# Editing an antibody Fv against a Flavobacteriaceae histidine kinase

Our target is a histidine kinase from Flavobacteriaceae, possibly just one domain of it: MDKPSLIYINKLSNGDEAFFKRLINVINIEFPQEKELYYYNINTNKYDIAADSVHKLKHKISILSFETGYQIASQHEDNLRAGNNTLAEEFDRVLILITKFLISL

Our starting Fv, with VH and VL each numbered sequentially, is: VH: QVQLQQSGAEVMKPGASVKISCKGTGYIFGSDDIEWVKQRPGHGLERIGEIDPYDGETNYNEKFRGKATFTADKSSKTAYMQLSSLTSEDSAVYYCARENYRPVDGLYWGQGTSVTVSS VL: DVLMTQTPLSLPVSLGDQASISCRSSQSLANLLGNTYLEWYLQKPGQSPKLLIYKVSNRASGVPDRFSGSGSGTDFTLKISRVEAEDLGVYYCFQRLLSFRTFGGGTKLEIK

Computed backbone of the complex, before any changes:
């Protein structure tokens, strides 16, 4: 499994420090909220609602250049909307890797 | 709710090795790092290091390199710490703690394992 | 490695008193995002440590509102507005920012 990085964020911002900080700030605010809501709904078996959180989290995963994480998230979203959680363990790992990465910045 | 159950108290002779277990229940064990912490009687908490049960990656406090060895077994949901070449300085309570990343960050602790090294 | 220095080492109080415990780190505990990874734990006699405060000022679930955390950069404070008997024990600050995570030396809250 690859790892999150700032490669794409750096490419998008192209030396524009204000834009870089805005992207980072969006992740800093939204990722924890979306993660919290995901775990609440997955732990109460509300898979359709959890899938909405996974959908939003996919944007953060993509911006963080986390390609295998995005593939897992896409399939997990589809699985949740179909009523199953077979990728819940794998998606949990994706979120942990992002969380650790963000702490380490 | 996740629980960490540690193995029972150990009385050991100097020079021996001991292996302490830390079993997780109620969640997917391989999701959280496991921290190991030493506490000698009347002393504070001293971090030994951590293991990531998912890939087996370890990080040791340099003070404990060569003294402690971490392993983990995902199938049994158990992390282990082996302490080698025991001396009286190794007499302590040893904690495992789960490093939680969801929803609230923090350490969630086992009950502790007492190791006594008799001279 | 980050050094975590707690003061005082022992804090005698009467029940109902306000208590204040200080933790100083040898370097900033803030990451690039501006989040500060400083935690407080309470270890009651004969028990495992339990999380009280995370990210400087956020109370863990079930922690009474008489506990508050504050601070930034390298200087942090835990306050107990009205000490109760169940608050007695040893308080530890803990930095979670760097891979070499570190406890403070502890502060024993005890009855005068």
């Amino acid at each position: 499994m690859d790892k999150p990085s700032l490669i794409y964020i750096n490419k998008l911002s192209n030396g524009d420090e204000a834009f870089f900080k805005r992207l980072i700030n969006v992740i800093n605010i939204e990722f924890p909220q979306e993660k919290e809501l995901y775990y609440y709904n997955i732990n109460t078996n509300k898979y359709d609602i959890a899938a909405d959180s996974v959908h939003k989290l996919k944007h953060k995963i993509s911006i963080l250049s986390f390609e295998t994480g995005y593939q897992i998230a896409s399939q997990h979203e589809d699985n949740l909307r179909a009523g199953n959680n077979t990728l819940a363990e794998e998606f949990d790992r994706v979120l942990i890797l992002i969380t650790k990465f963000l702490i380490s910045l | 709710q996740v629980q960490l159950q540690q193995s029972g108290a150990e009385v050991m002779k100097p020079g021996a090795s001991v292996k302490i277990s830390c079993k997780g229940t109620g969640y997917i064990f391989g999701s959280d790092d496991i921290e190991w912490v030493k506490q000698r009687p009347g002393h504070g908490l001293e971090r030994i290091g951590e293991i990531d049960p998912y890939d087996g990656e370890t990080n040791y406090n340099e003070k404990f390199r060569g003294k402690a060895t971490f392993t983990a077994d995902k199938s049994s949901k158990t992390a282990y710490m082996q302490l080698s070449s025991l001396t009286s300085e190794d007499s302590a309570v040893y904690y495992c703690a789960r490093e939680n990343y969801r929803p609230v960050d923090g350490l969630y602790w086992g009950q502790g394992t007492s190791v006594t090294v008799s001279s | 490695d980050v050094l975590m220095t707690q003061t005082p080492l022992s804090l005698p109080v009467s029940l109902g008193d306000q208590a204040s415990i200080s933790c100083r780190s040898s370097q900033s505990l803030a990451n690039l995002l501006g989040n500060t990874y400083l935690e407080w734990y309470l270890q009651k006699p004969g028990q495992s440590p339990k999380l009280l405060i995370y990210k400087v000022s956020n109370r863990a679930s079930g922690v009474p509102d008489r506990f508050s955390g504050s601070g930034s950069g390298t200087d942090f404070t835990l306050k107990i507005s009205r000490v109760e008997a169940e608050d007695l024990g040893v308080y530890y600050c803990f930095q979670r920012l760097l891979s070499f995570r570190t406890f403070g030396g502890g502060t024993k809250l005890e009855i005068k």

Every structure and binding effect here is a model's prediction, presumably a reasonable guess, and none has been measured.

## Step 1: VH D33V

We begin in CDR-H1, where VH D33 forms a salt bridge with target K100, and swap it for valine. The result is predicted to bind far worse, so the starting design remains the incumbent, our best so far. The model finds no reliable pose, probably because valine cannot pair with the lysine's charge.

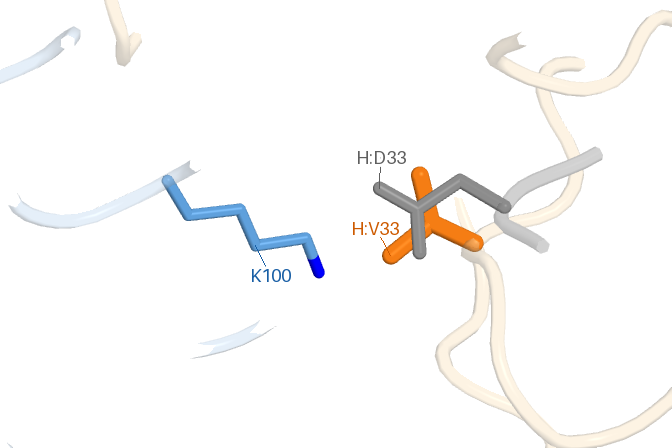
VH D33V near target K100, with the old side chain in gray, the new one in orange and the target's residues in blue. Only one of the repeated predictions is pictured each time, with dashes for its possible hydrogen bonds; the description keeps to bonds found in a majority of the models.

## Step 2: VH Y101E

In CDR-H3, VH Y101 lies against target I96, T99, K100 and I103, while its backbone hydrogen-bonds to target K35. Glutamate here is predicted to be very harmful, and we discard it. No convincing complex emerges. Even with lysines nearby, an acid seems a poor substitute for a ring covering greasy helix surface.

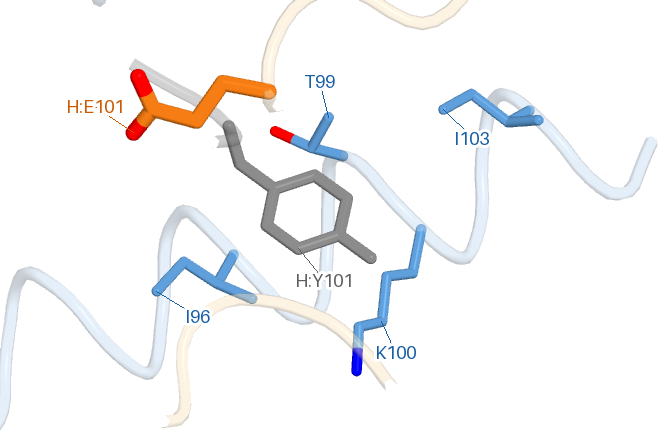
VH Y101E with target I96, T99, K100 and I103.

## Step 3: VL Y37N

Over in CDR-L1, VL Y37 rests on target I103. With asparagine instead, we expect a much weaker binder than the incumbent. The placement becomes uncertain, and the short polar amide presumably cannot cover the isoleucine as the ring does.

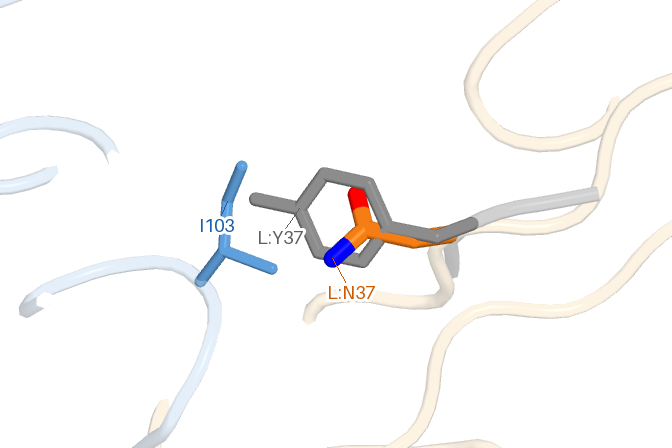
VL Y37N beside target I103.

## Step 4: VL L33T, N35R and Y37V

These edits all fall in CDR-L1. VL L33 nestles among target I24, N28, L102 and L105, VL N35 hydrogen-bonds to target N28, and VL Y37 covers target I103. The combination is predicted to bind far worse and is dropped. It shrinks hydrophobic side chains and replaces a compact amide with a long cation, but with no dependable pose we cannot divide the blame.

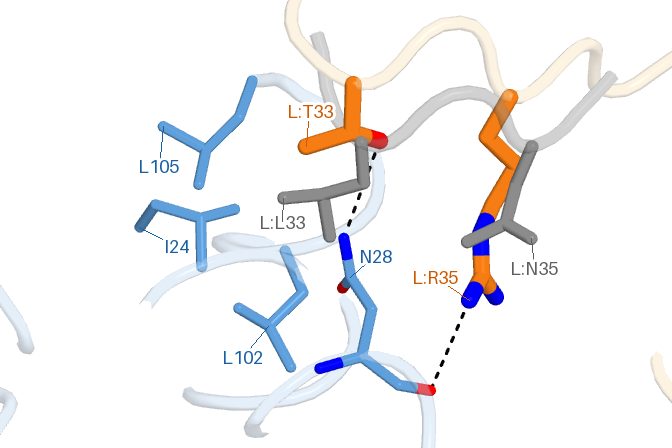
VL L33T and N35R with target I24, N28, L102 and L105.

## Step 5: VH D33Y

Now tyrosine replaces VH D33, the salt-bridge partner of target K100. This is expected to be a weaker binder, so the incumbent stays.

The ring leans on K100, and VH E99 picks up a salt bridge to that lysine. However, VH D52 loses its own bridge there, and the positive VL R101 ends up close by. Packing and a substitute acid may explain why tyrosine costs less than valine, without making up for the aspartate.

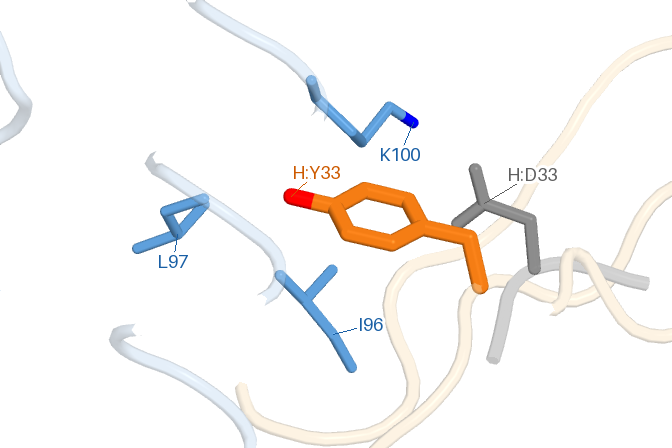
VH D33Y with target I96, L97 and K100.

## Step 6: VL L33K

Here we put lysine alone at VL L33, which contacts target I24, N28, L102 and L105. The prediction is much worse binding, and leucine stays. The model cannot settle on a pose, plausibly because this largely nonpolar patch offers a charged tip no partner.

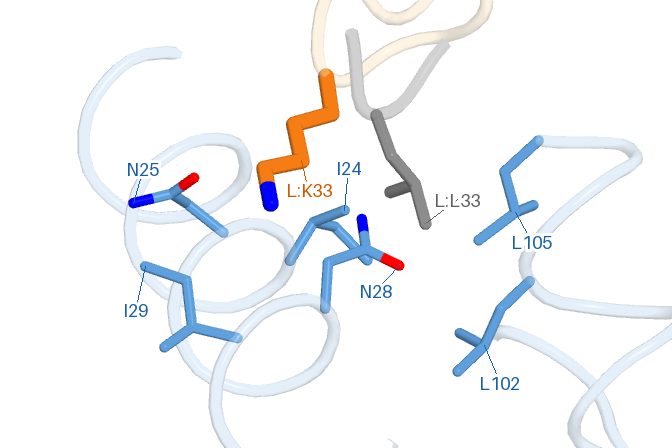
VL L33K among target I24, N25, N28, I29, L102 and L105.

## Step 7: VL L98G

VL L98, in CDR-L3, has no consistent contact with the target, and this edit strips it to glycine. The design is predicted to bind better and becomes the incumbent.

The glycine only grazes target S104, while VH R102 gains packing against target I96. Removing bulk or loosening the loop may let the Fv seat more comfortably, though the contacts alone do not establish that.

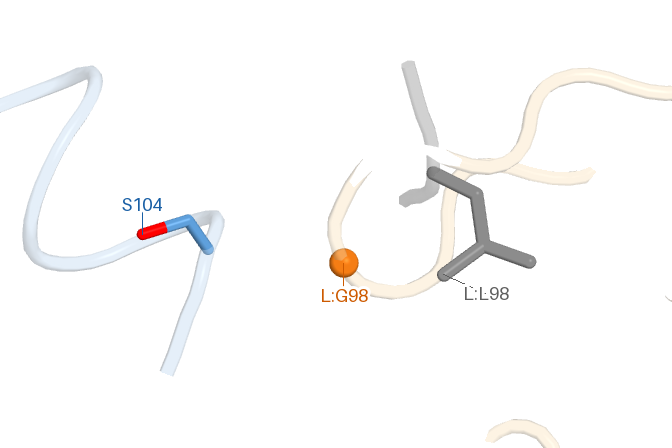
VL L98G near target S104.

## Step 8: VL N35D, G98L and R101P

This step turns VL N35, which hydrogen-bonds to target N28, into an acid. In CDR-L3, it restores leucine at VL G98, beside target S104, and puts proline at VL R101, which has no lasting target contact. Together they are predicted to be very harmful, and none is kept.

The aspartate still bonds to N28, the leucine packs against S104, and VH K74 gains a salt bridge to target E89. But VL L33 loses a backbone hydrogen bond to N28. Undoing the glycine probably contributes, although the new charge or the proline could also be costly.

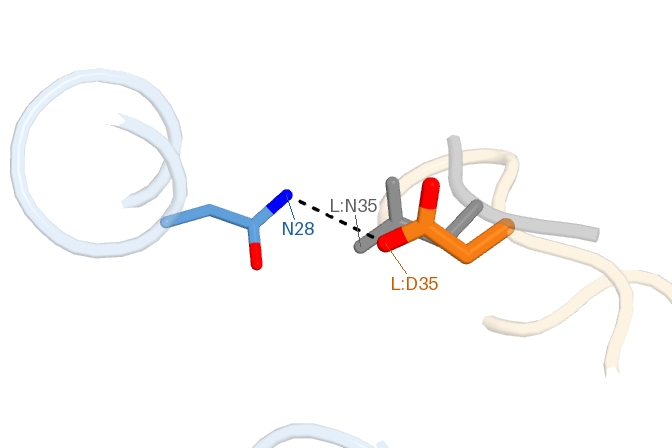
VL N35D beside target N28.

## Step 9: VH D55R

In CDR-H2, VH D55 forms a salt bridge with target R93. Reversing its charge gives what we expect to be a far weaker binder, so the incumbent holds.

The arginine hydrogen-bonds to the backbone of target M1 but sits near the positive target K3 and R93. VH R102 also shifts its packing from target I96 to D92. Trading attraction for repulsion is the likely problem.

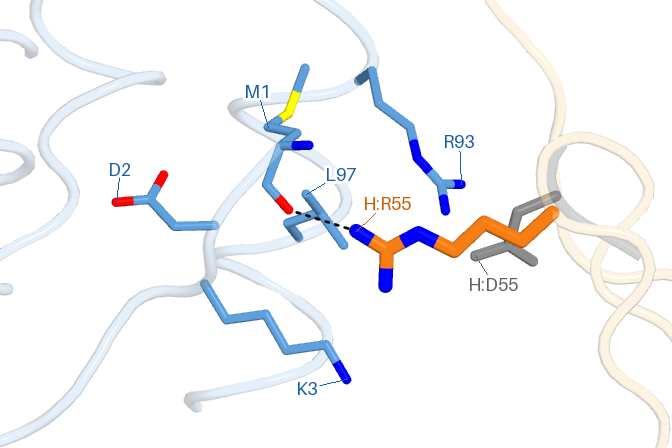
VH D55R with target M1, D2, K3, R93 and L97.

## Step 10: VH S31G, VH D33G and VL Y37V

VH S31 hydrogen-bonds to target D92, VH D33 pairs with target K100, and VL Y37 lies on target I103. Trimming them all is predicted to make binding far worse, and we leave these edits behind. No trustworthy pose remains. The loss fits the earlier sensitivity of VH D33 and VL Y37, and tells us little about the serine.

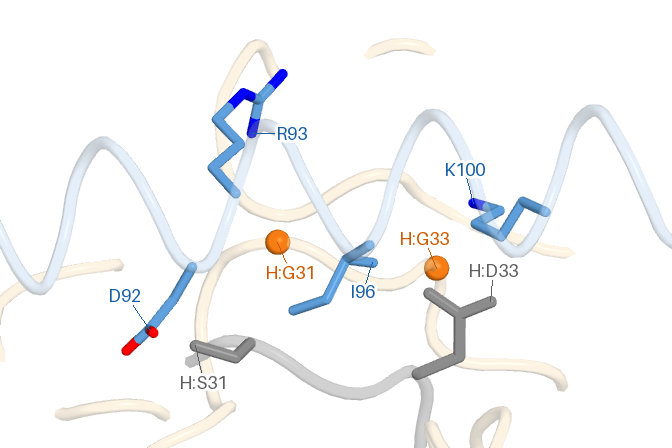
VH S31G and D33G with target D92, R93, I96 and K100.

## Step 11: VH D33P

Next, proline takes the place of VH D33 opposite target K100. It is predicted to be very harmful, and the aspartate stays. Again the docking is uncertain. Proline may strain the loop, but the missing negative charge is what every replacement here shares.

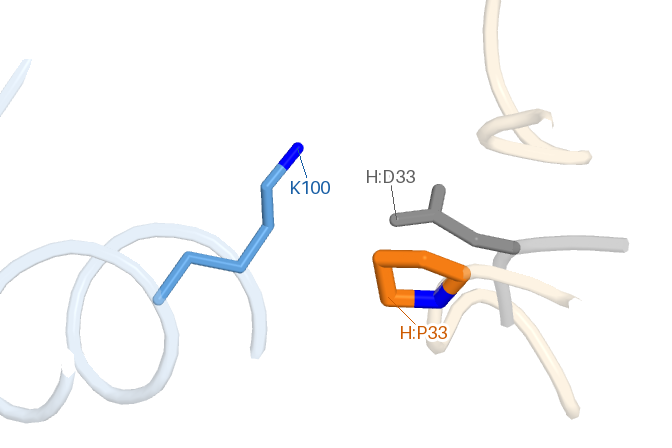
VH D33P near target K100.

## Step 12: VH D52Q

VH D52, in CDR-H2, bridges to both target R93 and K100. With glutamine, the Fv is predicted to bind worse, so we keep the incumbent.

The amide hydrogen-bonds to R93, which also gains a salt bridge from VH D33 and a backbone hydrogen bond from VH S31, and VH Y54 reaches target M1. Meanwhile VH D55 loses R93, VH R102 loses target I96, and VH V104 loses target I103. A neutral side chain apparently cannot hold this charged network in the same arrangement.

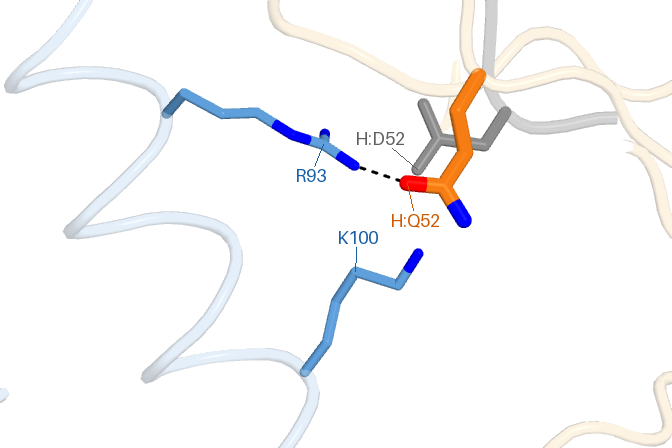
VH D52Q with target R93 and K100.

## Step 13: VL Y37F

This edit removes only the hydroxyl from VL Y37, the ring on target I103. We get what is expected to be a much weaker binder, and tyrosine remains.

Phenylalanine still packs against I103, and the only contact lost is between VH R102 and target I96. That hardly explains so large a drop. The hydroxyl may help organize the binder's loops, but that is speculation.

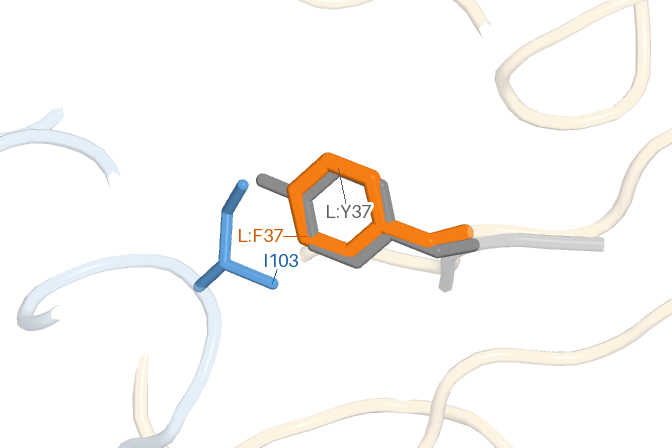
VL Y37F against target I103.

## Step 14: VH Y54R, Y101N and R102T

VH Y54, in CDR-H2, packs against target R93. VH Y101 covers target I96, T99, K100 and I103, with a backbone bond to K35. VH R102 lies on target Y39 and I96 and forms a salt bridge with D92. Replacing them together is predicted to be very harmful, and the incumbent stands.

The pose shifts. The new arginine faces R93's like charge, the asparagine hydrogen-bonds to K35 and Y39 and touches I96, and the threonine contacts only Y39. VH D32 takes over a bridge to K100 as VH D52 loses one, and VH V104 leaves I103. Repulsion and the loss of aromatic cover are both plausible causes.

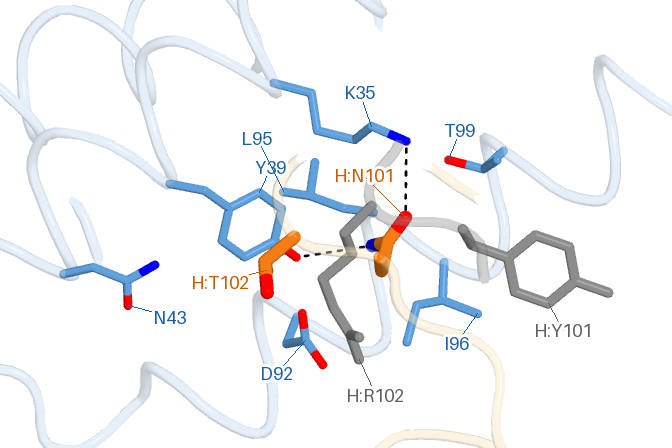
VH Y101N and R102T with target K35, Y39, D92, I96 and neighboring residues.

## Step 15: VH D55Y

We return to VH D55 and its bridge to target R93, this time with tyrosine. Predicted binding is far worse, and the edit is set aside.

The ring settles against target K3, and VH G30 gains a backbone hydrogen bond to R93, while VH V104 loses target I103. Since a neutral residue suffers as arginine does, the acid itself seems to matter here.

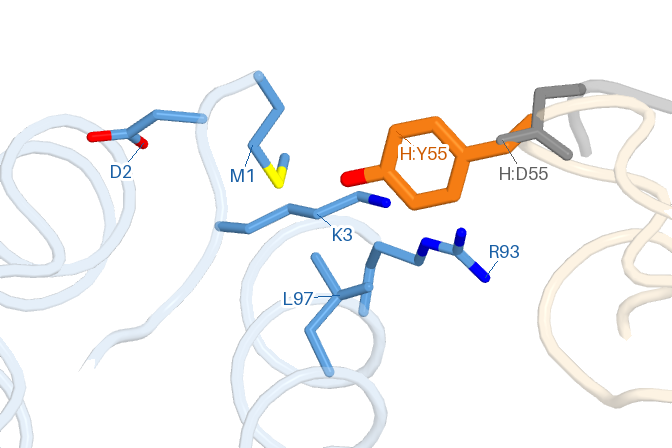
VH D55Y with target M1, D2, K3, R93 and L97, the old binder overlaid on the new pose.

## Step 16: VH G30T, Y101F and R102Q

VH G30, in CDR-H1, makes no regular target contact. VH Y101 spans target I96, T99, K100 and I103 and bonds to K35 through its backbone, while VH R102 touches target Y39 and I96 and pairs with D92. The edited Fv is expected to be a stronger binder and takes over as the incumbent.

Threonine just brushes target R93. Phenylalanine keeps the K35 bond and the packing on T99, K100 and I103, while glutamine retains only Y39. So we gain despite giving up a salt bridge and contact with I96. Perhaps a less polar ring and less positive charge suit this basic surface, but we cannot credit any one edit.

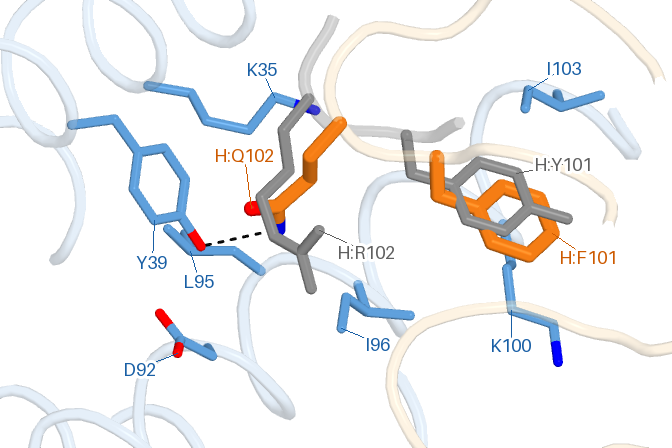
VH Y101F and R102Q with target K35, Y39, D92, I96, K100 and I103.

## Step 17: VH E99Y, VH Q102R and VL A30L

VH Q102, resting on target Y39, goes back to arginine. The other edits add bulk at VH E99 in CDR-H3 and VL A30 in CDR-L1, neither of which steadily touches the target. This set is predicted to bind worse, leaving the incumbent in place.

Arginine recovers the bridge to target D92 and packing on I96, and the tyrosine and leucine find no stable target contacts. VL N31 loses its hydrogen bond to the backbone of target L102. Added bulk may disturb the loops, or the more positive charge may be unwelcome; this step cannot separate them.

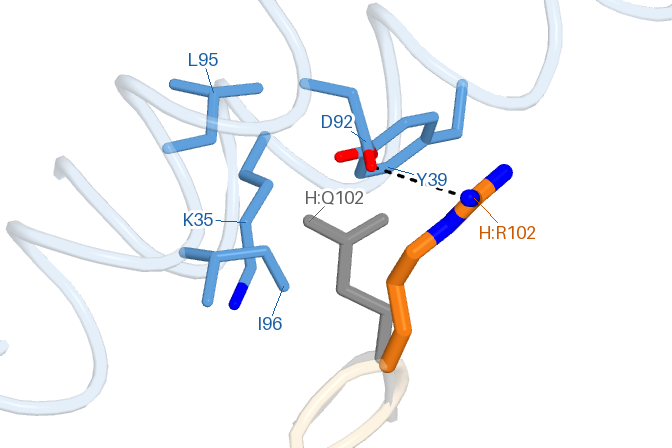
VH Q102R with target K35, Y39, D92, L95 and I96.

## What this target wants

The best design comes from step 16 and carries VL L98G with VH G30T, Y101F and R102Q. It has a confidently modelled interface and is predicted to bind far better than the start.

Its sequence is: VH: QVQLQQSGAEVMKPGASVKISCKGTGYIFTSDDIEWVKQRPGHGLERIGEIDPYDGETNYNEKFRGKATFTADKSSKTAYMQLSSLTSEDSAVYYCARENFQPVDGLYWGQGTSVTVSS VL: DVLMTQTPLSLPVSLGDQASISCRSSQSLANLLGNTYLEWYLQKPGQSPKLLIYKVSNRASGVPDRFSGSGSGTDFTLKISRVEAEDLGVYYCFQRLGSFRTFGGGTKLEIK

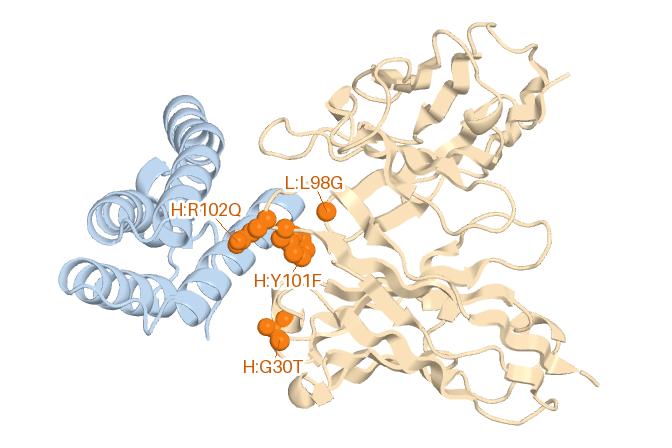
The whole final complex, with the target in pale blue, the binder in pale orange and side chains changed from the start as orange spheres.

The predictions favor acids at VH 33, 52 and 55, facing the target's helical R93 and K100. VH Y54 packs on R93 and VH E57 pairs with target K3, though neither is tested alone.

They also favor nonpolar cover nearby: an aromatic ring at VH 101 across target T99, K100 and I103, tyrosine specifically at VL 37 on I103, and leucine at VL 33 among target I24, L102 and L105. VL N31 and L32 hydrogen-bond to the target's C-terminal backbone, and VL N35 to target N28. At the margins, glycine is preferred to leucine at VL 98, and glutamine at VH 102 can serve without a bridge to target D92.

The predictions argue against removing those acids, placing positive charge near target R93, and putting charged or small polar side chains on the hydrophobic patches.